Researcher: This site mixes exposed hydrocarbon, open backbone and charged side chains, so a binder has to cover greasy patches without stranding polar groups. The target is an MpsC domain-containing protein of the Na+-translocating membrane potential-generating system, from Cyanobacteriota.

Its sequence is: MNSSALPTRGQLERTLSQRVQAFYRTQLGHQPSRVQCYIADGKITIVLEDSITKPEQLLMENGQEQLAEKVRSDLDKALHPQLSTMIQEIVGIKVVDIFSDATFDTGRSGTIVVLEEAPQLRESQPKRSREENAGVSDE

The starting nanobody is: QVQLVESGGGLVQAEGSLRLSCLVSGDLFNVYLVGWYRQAPGKQREFVARIFRSGSTDYADSVRGRFTISKDNSKKTLYLQMGSLQPEDTAVYYCRLSYGDEYWGQGTQVTVSS

Predicted complex (target, then binder):
Amino acid sequence: MNSSALPTRGQLERTLSQRVQAFYRTQLGHQPSRVQCYIADGKITIVLEDSITKPEQLLMENGQEQLAEKVRSDLDKALHPQLSTMIQEIVGIKVVDIFSDATFDTGRSGTIVVLEEAPQLRESQPKRSREENAGVSDE
Amino acid sequence: QVQLVESGGGLVQAEGSLRLSCLVSGDLFNVYLVGWYRQAPGKQREFVARIFRSGSTDYADSVRGRFTISKDNSKKTLYLQMGSLQPEDTAVYYCRLSYGDEYWGQGTQVTVSS
């Protein structure tokens, strides 16, 4: 297997999305319907759709919003170490910070992962001369 | 092609020391997260130690203070210095590289006798 080539940004993002989706199913027994992961420089943004568990939804429906928010915060804190380990193994870079928040109205949660440095990617430097050439060829 | 070859395993008495090596063929050694895992008979493979591209290290609690991971980018070699070995450290030790994909060596046996 010839695997010495660097991954593209898209390949790494797809791997992250698949692994994160499985991670939440395994850890919380609830699989998000969609996971989007984006790498920009030394940060990873993770957006989960349909991420609120049924117990959290029940608390919200019964007017216990503060308790539901506490449950989400505590679940995130409990999961961050394992999530960080998984992310480090995928991108090869140490995670130096991770933080999460959620919106109960839409059922989304977001996580920002801060890496100690940017992952090295295939075609890691965009060609600025391409934009100039593309502008000329639009004629 | 990435190939990983572990060496340095063997039989050692309790409280003894061993140094494992993992020679990596192929380009880009310096971009991988590299580490050691082990598997005892009848148990699942478990994390031992890792070293990041930056040089930062992590250790499993069971080996912290006794084992030291290091690497030499010019020789493309990963090391594990194991001290104060106990019978519970008996396992096959595997080196691992990861970055997107992952690669494993075939393992080297470490047996610690009492």

Modeller: Every structure and binding outcome here comes from computation, not measurement. Numbering runs sequentially along each chain, without an antibody scheme. At the start, binder Tyr37, Arg50, Arg96 and Ser98 surround Glu89 on a target helix. CDR2 reaches target Lys94, Glu116 and Glu117, while CDR3's Tyr99 lies against target Leu6, Pro7 and Val91.

Researcher: What does V31K with S98K do?

Modeller: Predicted affinity is much lower. CDR1's Val31 grazed target Leu6, and CDR3's Ser98 hydrogen-bonded to the backbone of target Glu89. Long, charged lysines may not fit there, but the candidate has no reliable pose to inspect.

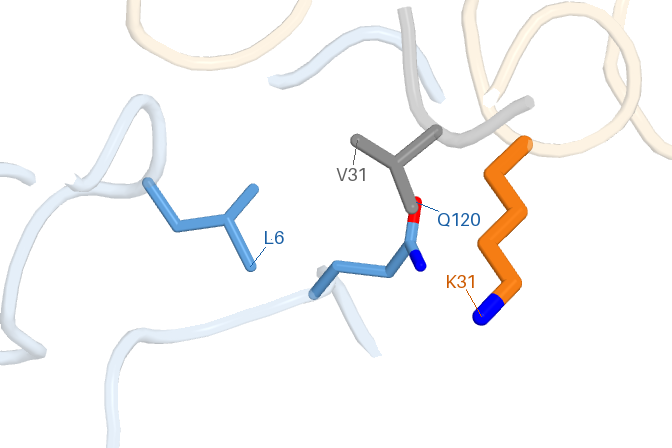
V31K is shown with target Leu6 and Gln120, with the old side chain gray, the new one orange and target residues blue. Only one of the repeated predictions is pictured each time, with dashes for its possible hydrogen bonds; the description keeps to bonds found in a majority of the models.

Researcher: And R50K with R96W?

Modeller: This pair raises predicted affinity and becomes the working design. Both arginines formed salt bridges with target Glu89. Lys50 keeps one, while Trp96 packs against the glutamate. One charge partner plus a broad ring may suit it better than two neighbouring positive charges.

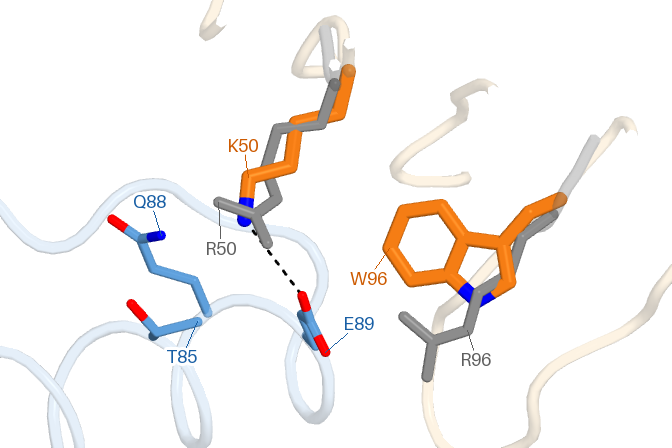
R50K and R96W are shown with target Gln88 and Glu89.

Researcher: What about S54K with Y99F?

Modeller: Predicted affinity is essentially unchanged, so neither is kept. In CDR2, Lys54 trades serine's hydrogen bond to target Glu116 for packing on Glu117. Phe99 loses tyrosine's bond to the target Gln120 backbone but touches more of the hydrophobic patch. Gains and losses may cancel.

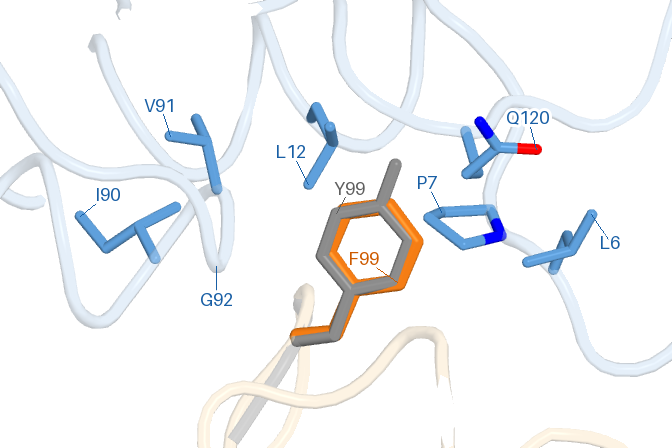
Y99F is shown with target Leu6, Pro7, Leu12, Val91 and Gln120.

Researcher: How does W96Y with S98Y fare?

Modeller: It has far lower predicted affinity. Tyr96 loses tryptophan's contact with target Glu89, Tyr98 packs there without serine's backbone bond, and binder Lys50's salt bridge disappears. The bulk at 98 may disturb this polar arrangement.

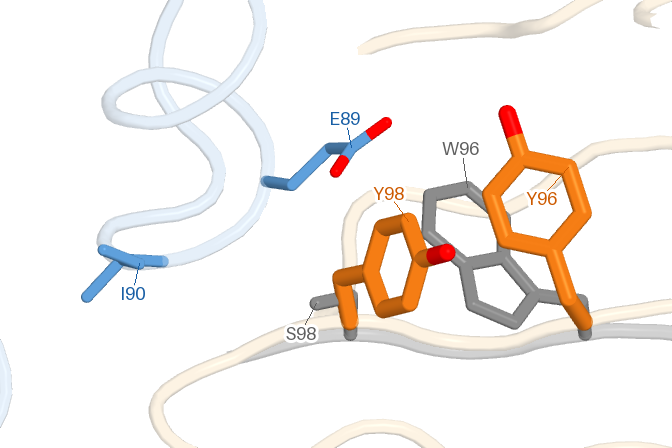
W96Y and S98Y are shown with target Glu89 and Ile90.

Researcher: And F52V with W96F?

Modeller: Predicted affinity falls sharply. CDR2's Phe52 spanned target Gln88, Ile93 and Lys94, whereas the smaller valine reaches only Lys94. Phe96 and Lys50 both lose hold of target Glu89. New polar contacts elsewhere apparently cannot compensate.

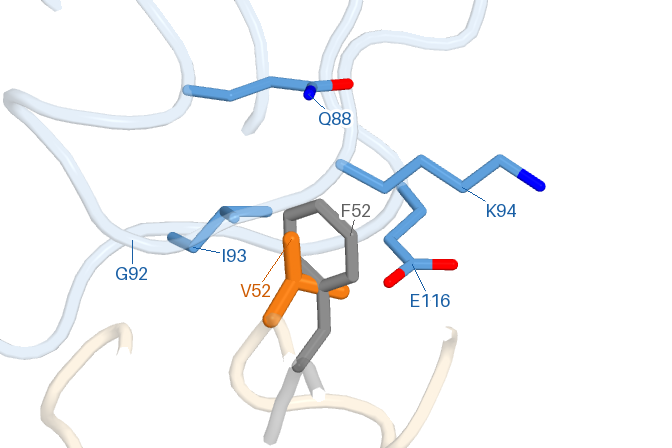
F52V is shown with target Gln88, Ile93 and Lys94.

Researcher: What happens with S54M and S98N?

Modeller: Predicted affinity is much lower. Met54 packs on target Glu116 and Glu117 but lacks serine's hydrogen bond. Asn98 keeps the backbone bond, though neighbouring Tyr99 slips off target Leu12. These contacts do not fully explain so large a drop.

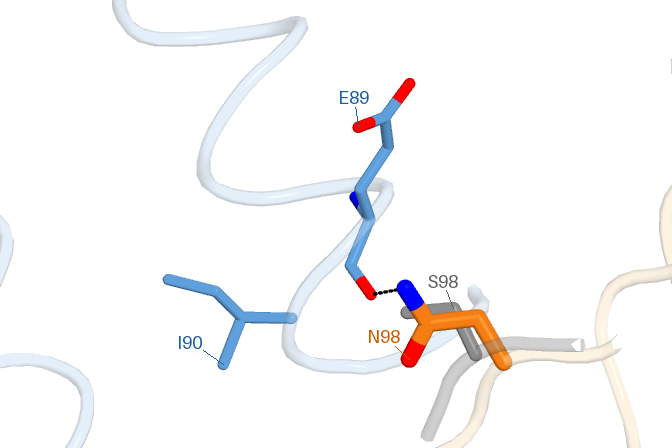
S98N is shown with target Glu89 and Ile90.

Researcher: What about Y32A with Y99F?

Modeller: Predicted affinity is higher, making this the working design. CDR1's Tyr32 had no stable contact, and alanine just brushes target Gly92. Phe99 keeps target Pro7 and Val91, exchanging Leu12 and the Gln120 bond for Pro119. Binder Asp27 and Arg53 gain hydrogen bonds to target Ser3 and Gln120, respectively. Removing the ring at 32 may let the loops settle, though neither edit is tested alone.

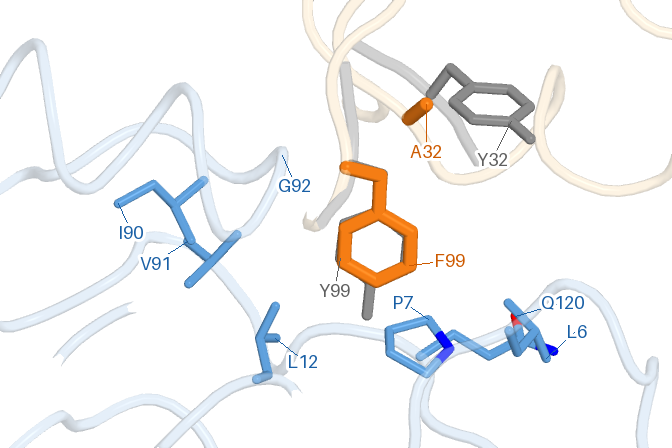
Y32A and Y99F are shown with target Pro7, Val91, Gly92 and Gln120.

Researcher: And D27E with S54T?

Modeller: They lower predicted affinity. CDR1's longer Glu27 still bonds to target Ser3 but no longer packs on it. Thr54 keeps the bond to target Glu116 and adds packing, yet binder Arg53 loses its Gln120 bond and Phe99 leaves Pro119. Small additions may shift neighbouring residues.

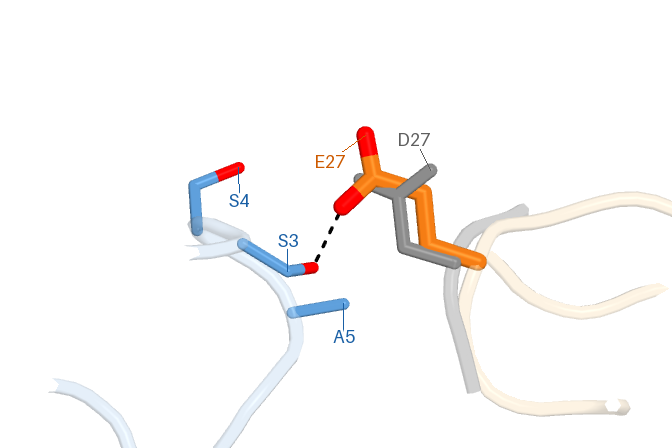
D27E is shown with target Ser3, Ser4 and Ala5.

Researcher: What does R53F with S56Y give?

Modeller: Much lower predicted affinity, and no dependable pose. CDR2's Arg53 paired with target Glu117 and hydrogen-bonded to Ala118 and Gln120, which a phenylalanine side chain cannot do. Tyr56 also adds bulk where serine only skimmed target Lys94 and Glu116.

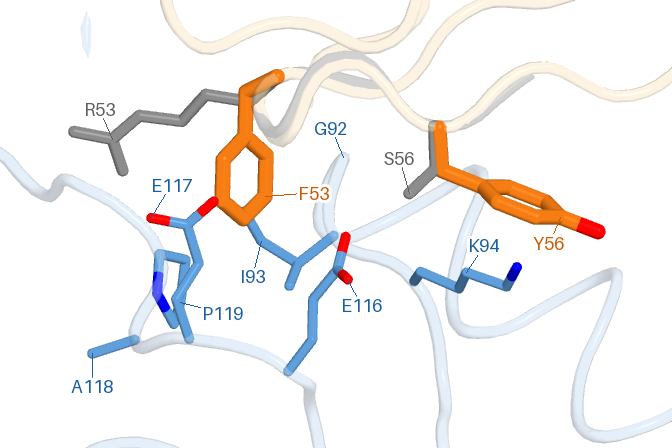
R53F and S56Y are laid onto the earlier design's pose, with target Lys94, Glu116, Glu117 and Ala118.

Researcher: And S54V with S56G?

Modeller: Predicted affinity drops steeply. Both hydroxyls go: Val54 cannot replace the hydrogen bond to target Glu116, and Gly56 has no lasting contact. Binder Leu33, Arg53 and Phe99 also lose contacts, suggesting wider loosening.

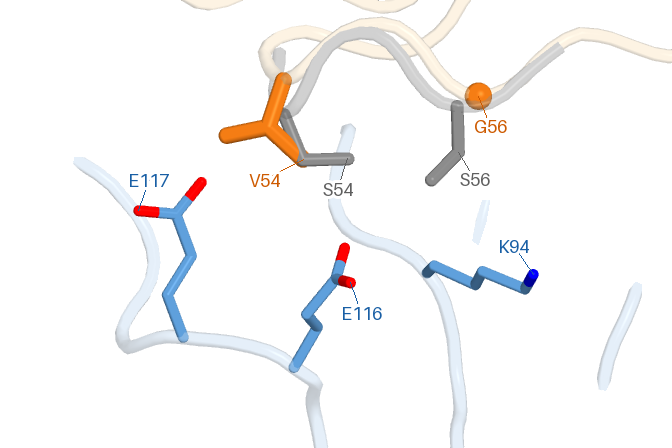
S54V and S56G are shown with target Lys94, Glu116 and Glu117.

Researcher: How about L33G with R53K?

Modeller: Predicted affinity is far lower. CDR1's Leu33 covered target Glu89 and Gly92, and glycine probably leaves a gap. Lys53 keeps the salt bridge to target Glu117 but loses the Ala118 and Gln120 bonds. At target Glu89, a bond from Tyr37 replaces Lys50's salt bridge.

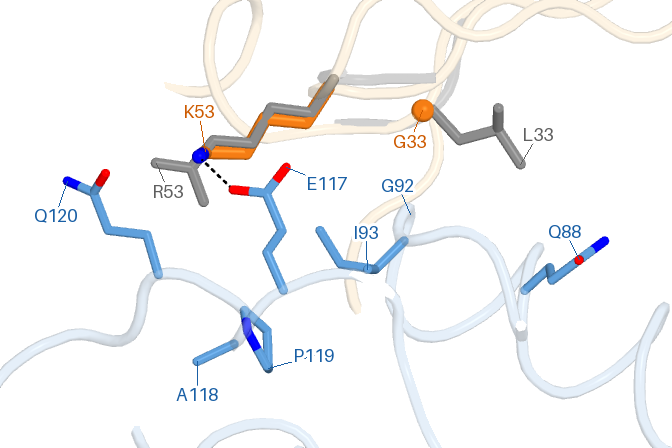
L33G and R53K are shown with target Gly92, Glu117, Ala118 and Gln120.

Researcher: And L28I with F52Y?

Modeller: The candidate's predicted affinity is much lower. CDR1's Ile28 packs on target Ala5 and Leu6 as leucine did. Tyr52 keeps the ring's contacts and adds a hydrogen bond to target Gln88. Binder Asp27 lets go of target Ser3, but little else accounts for the fall.

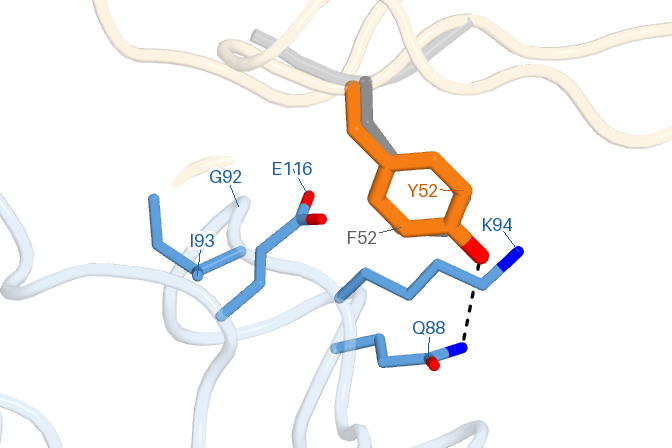
F52Y is shown with target Gln88, Ile93 and Lys94.

Researcher: What about K50H with W96V?

Modeller: Predicted affinity holds about level, and the working design stays. Both positions lose target Glu89, as does Ser98's backbone bond, while binder Asp58 gains a salt bridge to target Lys94. That may compensate, and it suggests Lys50 and Trp96 are replaceable together.

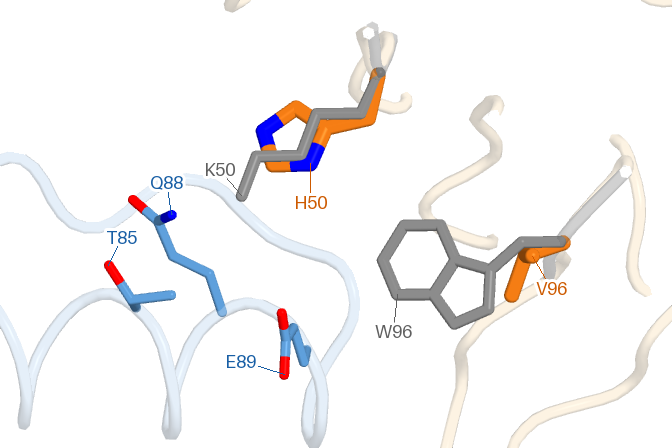
K50H and W96V are shown with target Gln88 and Glu89.

Researcher: And N30S with G100I?

Modeller: Predicted affinity rises, and both enter the working design. CDR1's position 30 has no stable contact either way. CDR3's Ile100 keeps glycine's backbone bond to target Ile90, adds packing on Pro7 and bonds through its backbone to Arg19. It plausibly fills vacant space, although the edits are not separated. CDR2 gains backbone bonds, while Lys50's salt bridge and Arg53's bond to target Gln120 go.

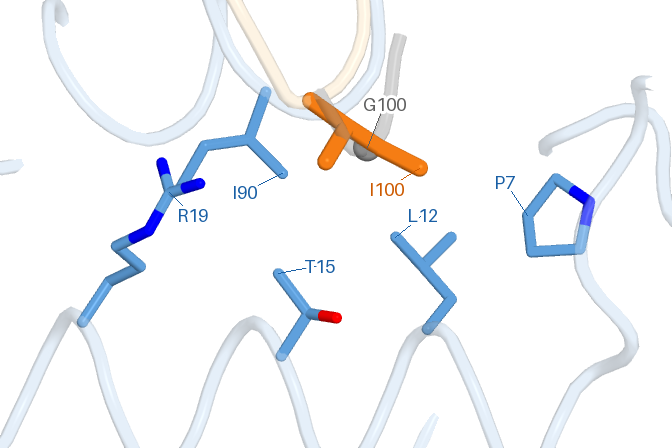
G100I is shown with target Pro7, Arg19 and Ile90.

Researcher: What does L33F with F52Y do?

Modeller: It leaves predicted affinity far lower. Phe33 extends leucine's packing to target Gln88, Tyr52 again bonds to that residue, and Lys50's salt bridge returns. The added contacts do not explain the loss. Crowding or the cost of burying a hydroxyl might.

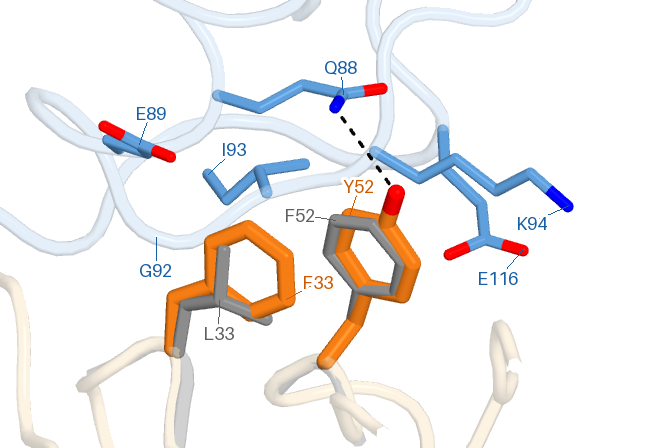
L33F and F52Y are shown with target Gln88, Glu89 and Gly92.

Researcher: And D27S with R53K?

Modeller: Predicted affinity barely moves, so neither is carried forward. Position 27 only grazes the target's N-terminus either way. Lys53 loses target Ile93 and Ala118 but retains the Gly92 backbone bond and Glu117 salt bridge. Positive charge may be what matters, which points to L33G in the earlier R53K candidate.

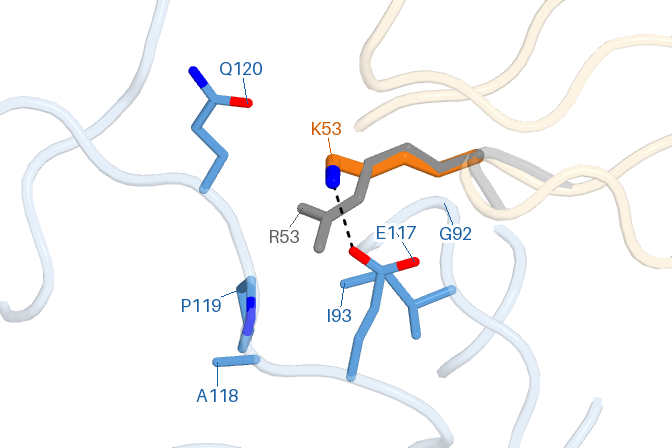
R53K is shown with target Gly92, Ile93, Glu117 and Ala118.

Researcher: Which design is best overall?

Modeller: The one carrying N30S, Y32A, R50K, R96W, Y99F and G100I. Its modelled interface is confident, and its predicted affinity is much higher than at the start.

Its sequence is: QVQLVESGGGLVQAEGSLRLSCLVSGDLFSVALVGWYRQAPGKQREFVAKIFRSGSTDYADSVRGRFTISKDNSKKTLYLQMGSLQPEDTAVYYCWLSFIDEYWGQGTQVTVSS

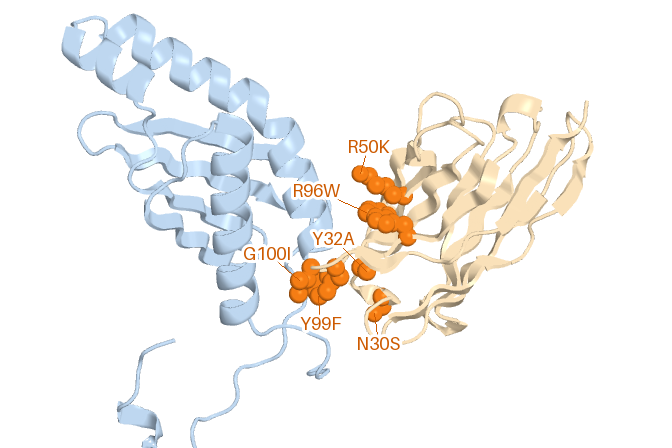
The whole final complex is shown with the target pale blue, the binder pale orange and the changed side chains as orange spheres.

Researcher: What does this target want from a binder?

Modeller: With the caution that all edits come in pairs, the predictions favor hydrophobic side chains at binder 99 and 100 against target Leu6, Pro7 and Val91, with the backbone bond to Ile90 preserved. They favor Leu33 over target Glu89 and Gly92, Phe52 across Gln88, Ile93 and Lys94, and a small Ser98 beside the Glu89 backbone.

Target Glu116 and Glu117 appear to suit serine at binder 54 and a positive charge at 53. Trp96 works against target Glu89, but a salt bridge there seems optional. The predictions argue against enlarging 98, resizing 33, putting valine or tyrosine at 52, or making 53 or 54 hydrophobic, even when an edit adds contacts.